Target, a LysR family transcriptional regulator: MPSLSLRIDLDPDGRVGPGKIALLEQIEAMGSISAAARAVGMSYKRAWDLVEESNRIFGKPLVSTQAGGRRGGGAELTPAGTAVVRRYRAIEEAAGKAAALHMEALQAEIDGA

Starting minibinder: SDAELHAQLARDKDEGGALLDRILALKEQISETSDGELKARLKAQLKAAFERFFVVSEAVEALEKYLGV

The two are predicted to dock like this:
Amino acid sequence: MPSLSLRIDLDPDGRVGPGKIALLEQIEAMGSISAAARAVGMSYKRAWDLVEESNRIFGKPLVSTQAGGRRGGGAELTPAGTAVVRRYRAIEEAAGKAAALHMEALQAEIDGA
Amino acid sequence: SDAELHAQLARDKDEGGALLDRILALKEQISETSDGELKARLKAQLKAAFERFFVVSEAVEALEKYLGV
Repeated sequence: MPSLSLRIDLDPDGRVGPGKIALLEQIEAMGSISAAARAVGMSYKRAWDLVEESNRIFGKPLVSTQAGGRRGGGAELTPAGTAVVRRYRAIEEAAGKAAALHMEALQAEIDGA
Repeated sequence: SDAELHAQLARDKDEGGALLDRILALKEQISETSDGELKARLKAQLKAAFERFFVVSEAVEALEKYLGV
């Protein structure tokens, strides 16, 4: 079954793709960046880089450690982080609907080869 | 033994995860701190945590490669 993988280039040089969004979603779900990294099959160094890059792209923190009294292991999305995930998933859904017939046609080209 | 190396990998992954979570918390604490002496102590802790995180992450990557995982 074909699937769509979107990477959105934002001005001036921001890039948001499925890896960053999946990590942010798991941080919200699990309350820890390390647990989130494990859940998406990502190295800890990569997860750190993605969080830092997201902060640079949007100019503000997307992840906060306010949960649990500011100890390690307590992480959540900021309002900005939640908005970024929501916007990305809405774009992905809209693009998927628009692309559905063309994706079926591409799959048919493979089956006809 | 491979069993001992898998146990070591698990311990290193646990330490690396704890360090990653602590690094995030330290950066937030530093941004919220105005006391210069406290901020300097937090920055020293952050530096040490990053140095250890890098060492542990390299160990995890090496063990994963050796074990084929």

All structures and outcomes here are computed predictions, not experimental measurements.

## Trial 1: Glu32Gln

Q: What does Glu32Gln, in the binder's first helix, do to the starting design?

A: It is predicted to be harmful. Glu32 has no stable contact with the target, and the variant cannot be placed reliably, so contacts do not explain the cost of removing this charge. The starting sequence remains the working design.

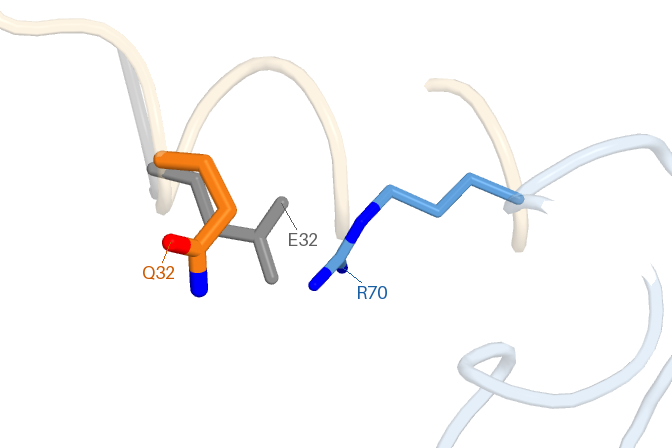
Glu32Gln overlaid on the earlier pose near target Arg70, with the old side chain gray, the new one orange and the target blue. These views use one predicted model apiece and draw its polar contacts as dashes; the text follows the consensus of the predictions, so the two can differ.

## Trial 2: Asp14Glu

Q: How does Asp14Glu, also in the first helix, compare with the working design?

A: Predicted affinity falls. The substitution keeps the charge and adds one methylene group. Asp14 makes no lasting contact and the variant's placement is uncertain, which leaves the cause open.

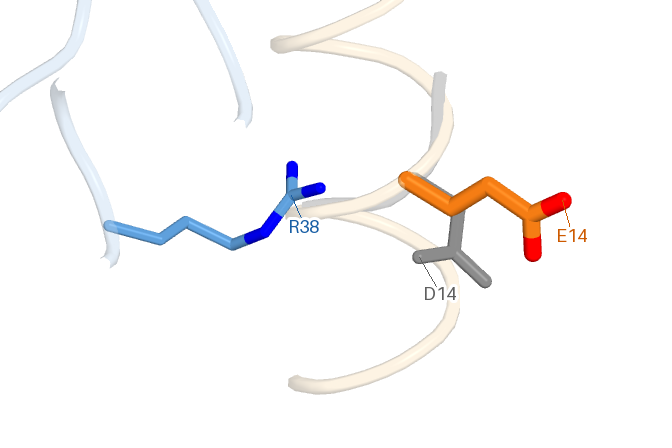
Asp14Glu shown with target Arg38.

## Trial 3: Glu32Trp

Q: What happens when Glu32Trp introduces a large aromatic side chain?

A: The modelled interaction gets weaker. No dependable binding arrangement emerges. Both replacements of Glu32 remove a negative charge, which may matter, but no steady contact supports that explanation.

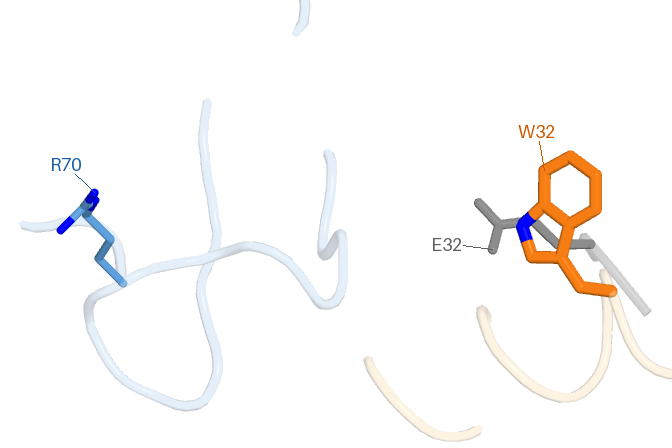
Glu32Trp shown with target Arg70.

## Trial 4: Ile23Met

Q: How does the design respond to Ile23Met in the first helix?

A: Predicted affinity rises sharply, and this variant becomes the working design. Both isoleucine and methionine rest against target Trp48, so the partner is unchanged. Methionine is longer, unbranched and more flexible, and probably fits the broad indole ring more closely.

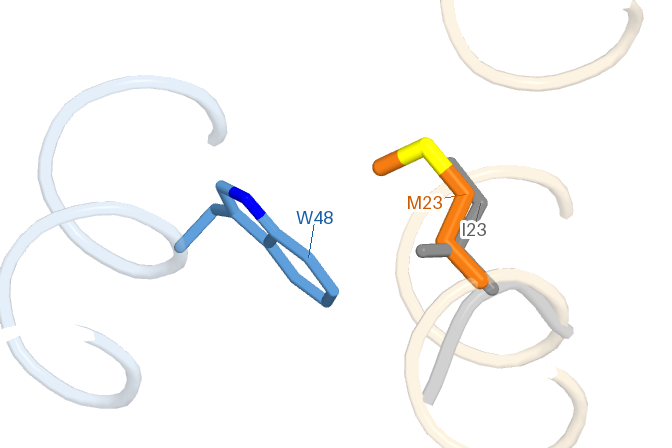
Ile23Met beside target Trp48.

## Trial 5: Asp21Thr

Q: With Met23 in place, what is the effect of Asp21Thr in the first helix?

A: It is computed to be strongly unfavorable. Asp21 hydrogen bonds to both the backbone and side chain of target Ser34, whereas the variant has no reliable placement. Threonine's single hydroxyl probably cannot stand in for the two accepting oxygens of a carboxylate.

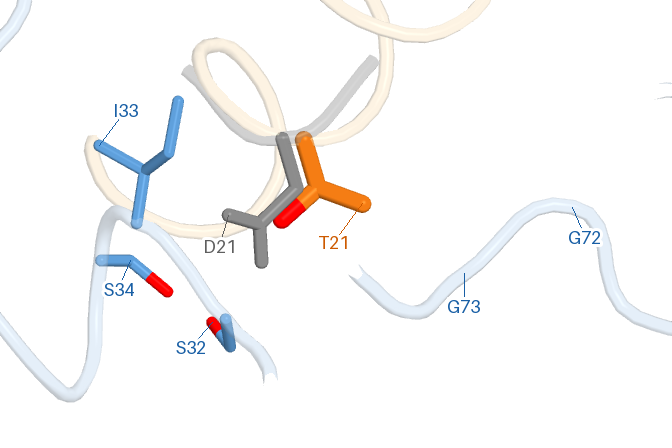
Asp21Thr overlaid on the earlier pose near target Ser32, Ile33 and Ser34.

## Trial 6: Phe53Gln

Q: What follows from Phe53Gln in the binder's second helix?

A: The variant is predicted to bind much worse. Phe53 lies against target Tyr44 and Lys45, where its ring can meet an aromatic surface and the hydrocarbon part of a lysine. With glutamine the complex becomes uncertain, plausibly because a polar amide replaces that packing poorly.

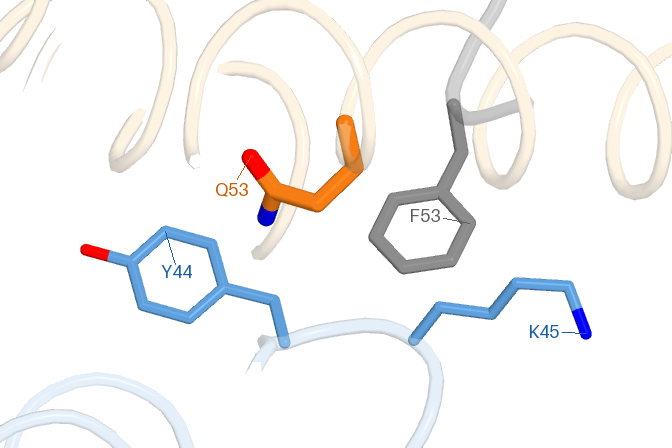
Phe53Gln beside target Tyr44 and Lys45.

## Trial 7: Leu20Trp

Q: How does Leu20Trp, in the first helix, fare?

A: The modelled interaction gets far weaker. Leu20 nestles among target Ile33, Ser34, Tyr44 and Trp48. The tryptophan variant finds no convincing position, suggesting that its double ring is too bulky for the space between them.

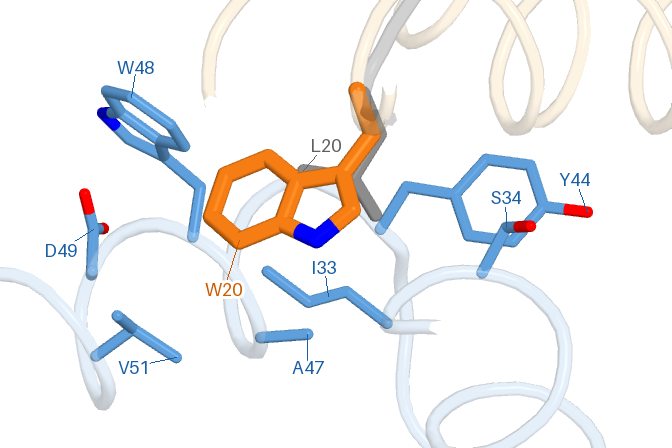
Leu20Trp overlaid on the earlier pose among target Ile33, Ser34, Tyr44 and Trp48.

## Trial 8: Asp21Leu

Q: What does Asp21Leu, an exchange of acid for hydrocarbon, do?

A: It is predicted to be very harmful. Leucine's side chain cannot make the hydrogen bonds that Asp21 forms with target Ser34, and the binder's position becomes doubtful. Together with the threonine result, this suggests that the working design relies on those bonds.

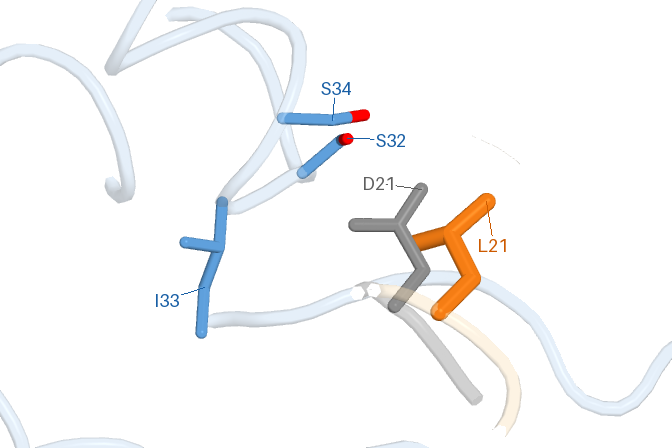
Asp21Leu overlaid on the earlier pose near target Ser32, Ile33 and Ser34.

## Trial 9: Glu28Trp and Phe53Asp

Q: What is the outcome of pairing Glu28Trp in the first helix with Phe53Asp in the second?

A: Predicted affinity falls steeply. Glu28 packs against and hydrogen bonds to target Ser64 and Thr65, including the Thr65 backbone, while Phe53 covers target Tyr44 and Lys45. The variant yields no trustworthy complex. Bulk at a polar site and charge at a packing site could each be responsible, and this trial cannot separate them.

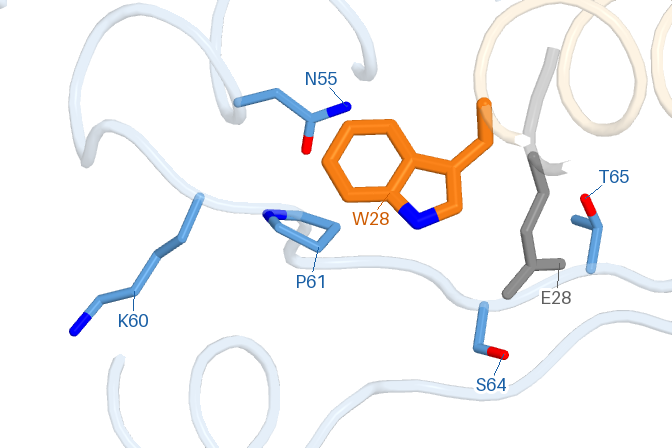
Glu28Trp shown with target Asn55, Lys60, Pro61, Ser64 and Thr65.

## Trial 10: Met23Val

Q: How does Met23Val compare with the working design?

A: It is predicted to bind worse, so Met23 stays. Valine still touches target Trp48, but neighboring binder Leu24 loses its contact with target Thr65. Valine and isoleucine both branch next to the backbone and reach less far than methionine, which may explain why both rank below it.

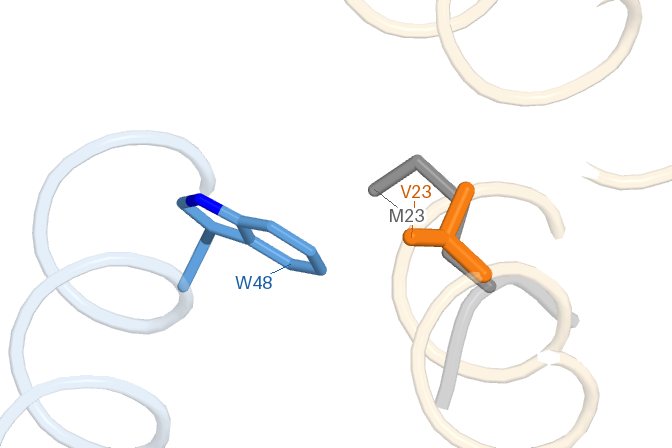
Met23Val beside target Trp48.

## Trial 11: Leu20Asp

Q: What happens when Leu20Asp adds a negative charge to the first helix?

A: The substitution is computed to be highly unfavorable. The variant has no well-defined position on the target. Occupying leucine's place among target Ile33, Ser34, Tyr44 and Trp48 would probably strip water from the carboxylate with little compensation from these largely nonpolar surroundings.

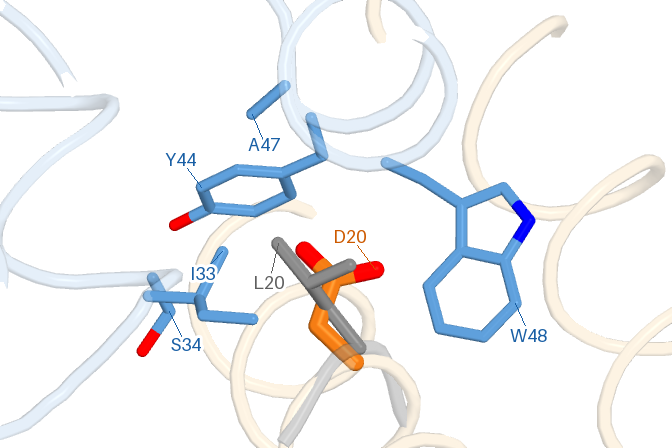
Leu20Asp overlaid on the earlier pose among target Ile33, Ser34, Tyr44 and Trp48.

## Trial 12: Leu20Val

Q: How does a smaller hydrophobic side chain fare in Leu20Val?

A: The modelled interaction gets much weaker. Valine keeps the nonpolar character, yet the binder cannot be placed with confidence. It is likely too short to span the surface that leucine covers, from target Ile33 to Trp48.

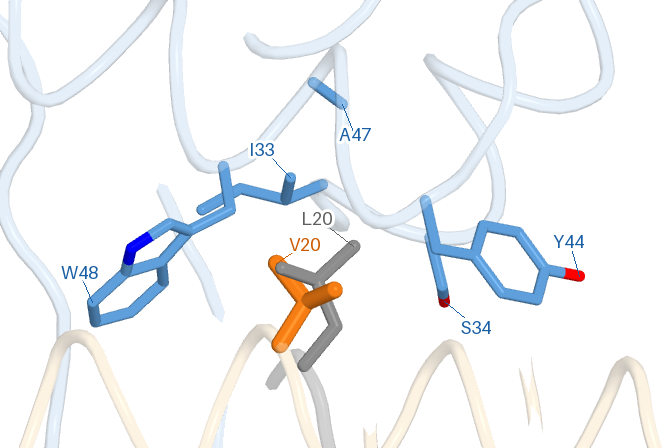
Leu20Val among target Ile33, Ser34, Tyr44 and Trp48.

## Trial 13: Lys13Glu and Lys27Met

Q: What do Lys13Glu and Lys27Met, both in the first helix, do together?

A: The pair is predicted to be very harmful. Lys13 hydrogen bonds through its backbone to target Tyr44. Lys27 lies along target Trp48 and Glu52 and forms a salt bridge with the latter. Methionine cannot keep that bridge, which is a plausible cause, but the variant's structure is uncertain and the charge reversal at position 13 may also contribute.

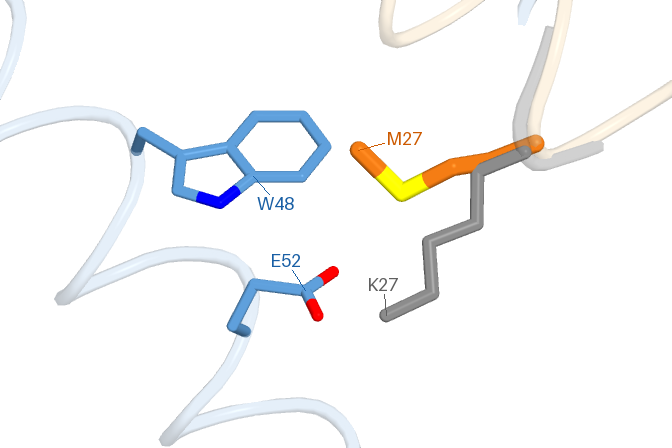
Lys27Met overlaid on the earlier pose beside target Trp48 and Glu52.

## Trial 14: Phe53Asp

Q: What does Phe53Asp do alone?

A: Predicted affinity falls sharply. A short, charged side chain presumably cannot replace the ring against target Tyr44 and Lys45, and no reliable complex results. This substitution could account for the loss in trial 9, so the effect of Glu28Trp itself remains unknown.

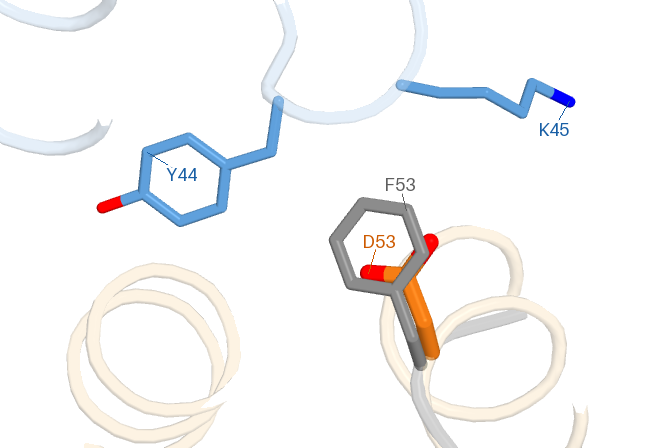
Phe53Asp overlaid on the earlier pose beside target Tyr44 and Lys45.

## Trial 15: Leu20Phe

Q: How does the working design respond to Leu20Phe?

A: It is predicted to bind far worse. Leucine's contacts with target Ile33, Ser34, Tyr44 and Trp48 give way to an uncertain arrangement. With tryptophan, aspartate and valine also ranking poorly, the site seems to select for leucine's size and shape as well as its hydrophobicity.

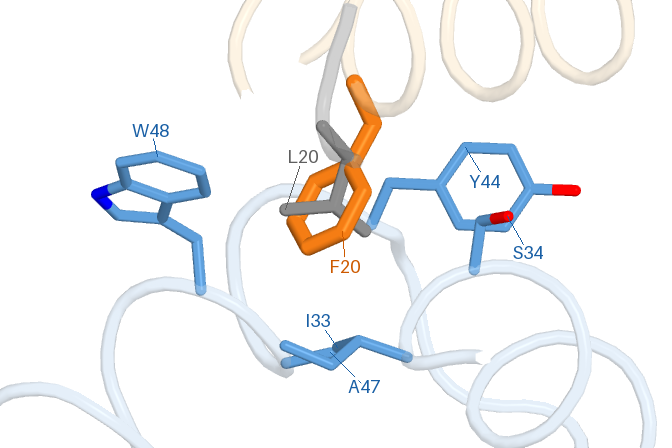
Leu20Phe among target Ile33, Ser34, Tyr44 and Trp48.

## Trial 16: Phe53Tyr

Q: What is the effect of adding a hydroxyl through Phe53Tyr?

A: It is computed to be strongly unfavorable. Tyrosine retains the ring that meets target Tyr44 and Lys45, but the variant has no credible placement. The hydroxyl may crowd the site or be buried without a partner. All three replacements tried here are more polar than phenylalanine, consistent with a need for a nonpolar surface.

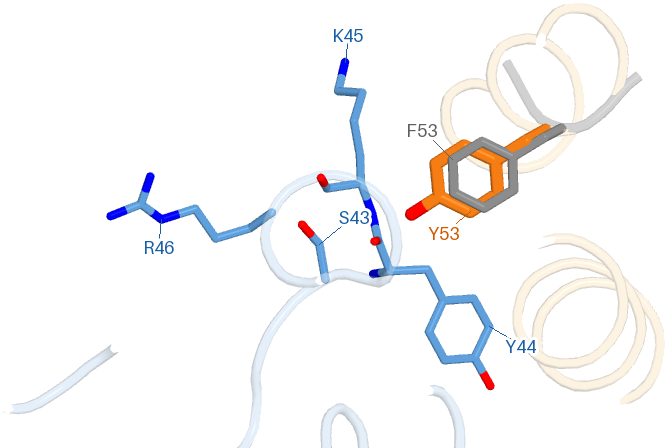
Phe53Tyr overlaid on the earlier pose near target Ser43, Tyr44, Lys45 and Arg46.

## Trial 17: Glu28Gln

Q: What happens when Glu28Gln turns an acid into an amide?

A: The modelled interaction gets stronger, and Gln28 joins the working design. Glutamine keeps the packing against target Ser64 and Thr65 and the hydrogen bonds to the Thr65 side chain and backbone, though the bond to Ser64 goes. A neutral amide can both donate and accept hydrogen bonds, and may cost less to bury than a carboxylate.

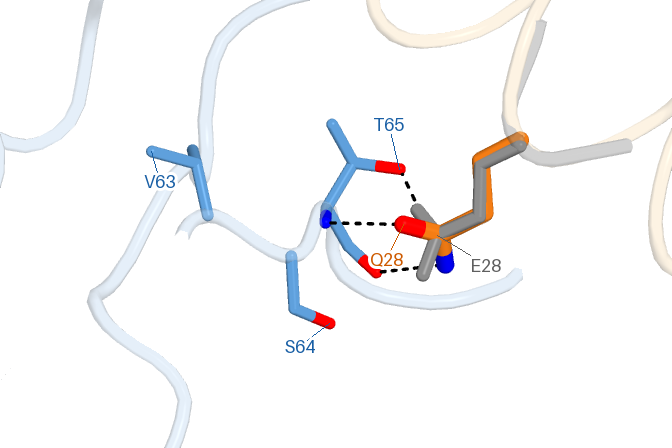
Glu28Gln beside target Val63, Ser64 and Thr65.

## Trial 18: Gly17Ala and Phe54Asn

Q: What follows from combining Gly17Ala in the first helix with Phe54Asn in the second?

A: The pair is predicted to be helpful, and both substitutions are carried forward. Gly17 only grazes target Ser34 and Tyr44, whereas Ala17 sits against Tyr44. Phe54 has no consistent contact, and Asn54 just brushes target Lys45.

Elsewhere, binder Leu24 gains packing with target Val63, Ser64 and Ala75. Binder Lys13 loses its backbone hydrogen bond to Tyr44, and binder Asp21 loses its bonds to the backbone of target Ile33 and Ser34. Alanine's methyl group may fill a gap and steady the helix, but neither substitution is tested alone, so the credit belongs to the pair.

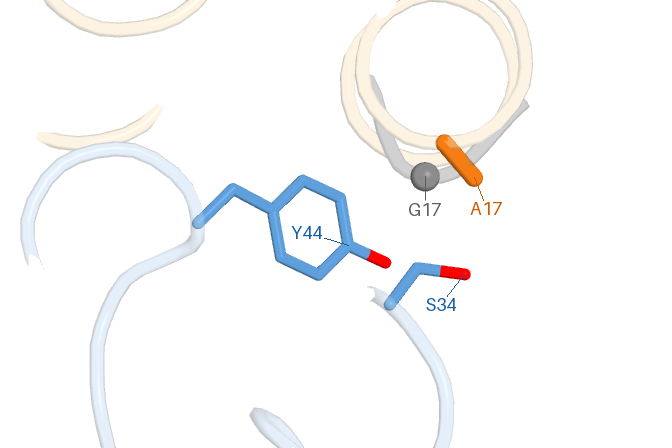
Gly17Ala beside target Ser34 and Tyr44.

## Trial 19: Asp21Asn and Leu24Val

Q: How do Asp21Asn and Leu24Val, both in the first helix, fare together?

A: Predicted affinity falls steeply, and the working design is unchanged. In that design Asp21 only skims target Gly73 and Gly74, while Leu24 fits against target Val63, Ser64, Thr65 and Ala75. Shortening Leu24 could undo this packing, but the variant cannot be positioned reliably and a cost from Asp21Asn cannot be excluded.

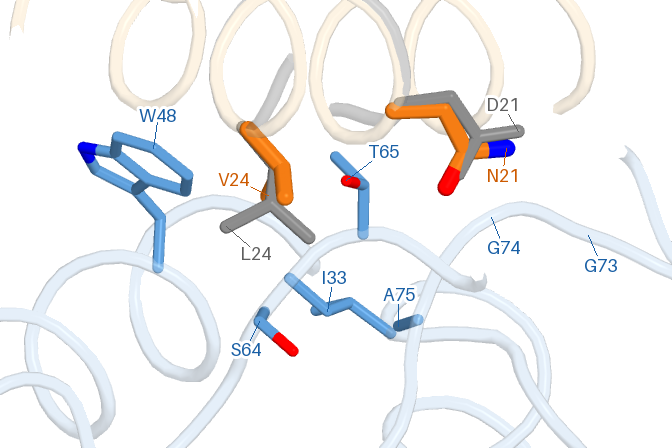
Leu24Val and Asp21Asn overlaid on the earlier pose near target Ser64, Thr65, Gly73, Gly74 and Ala75.

## What the predictions favor

The best design overall: SDAELHAQLARDKDEGAALLDRMLALKQQISETSDGELKARLKAQLKAAFERFNVVSEAVEALEKYLGV

It carries Gly17Ala, Ile23Met, Glu28Gln and Phe54Asn, has a confidently modelled interface, and is predicted to bind far better than the starting design.

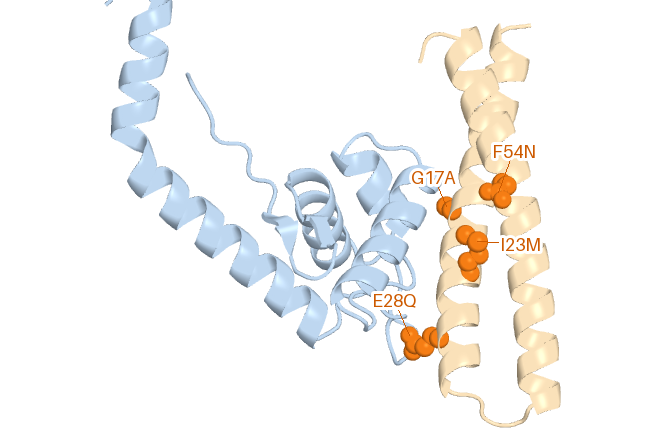
The whole final complex, with the target pale blue, the binder pale orange and the side chains that differ from the start as orange spheres.

The predictions favor closely fitted nonpolar side chains around target Tyr44 and Trp48. On the binder, that means leucine at 20, phenylalanine at 53, and methionine at 23 in preference to isoleucine or valine. Alanine at 17 adds packing against Tyr44, although its predicted benefit is seen only together with Asn54.

Beside this patch, binder Leu24 covers target Val63, Ser64, Thr65 and Ala75, and binder Lys27 pairs with target Glu52. Both appear worth keeping, though each is changed only alongside another residue. At binder position 28, the predictions prefer a neutral amide to an acid for hydrogen bonding with target Thr65.

They disfavor smaller, aromatic or charged replacements for Leu20, and added polarity at Phe53, even a single hydroxyl. They also disfavor threonine or leucine at 21 while Asp21 bonds to target Ser34, and the substitutions tried at Asp14 and Glu32, so a position without a steady contact is not necessarily free to change.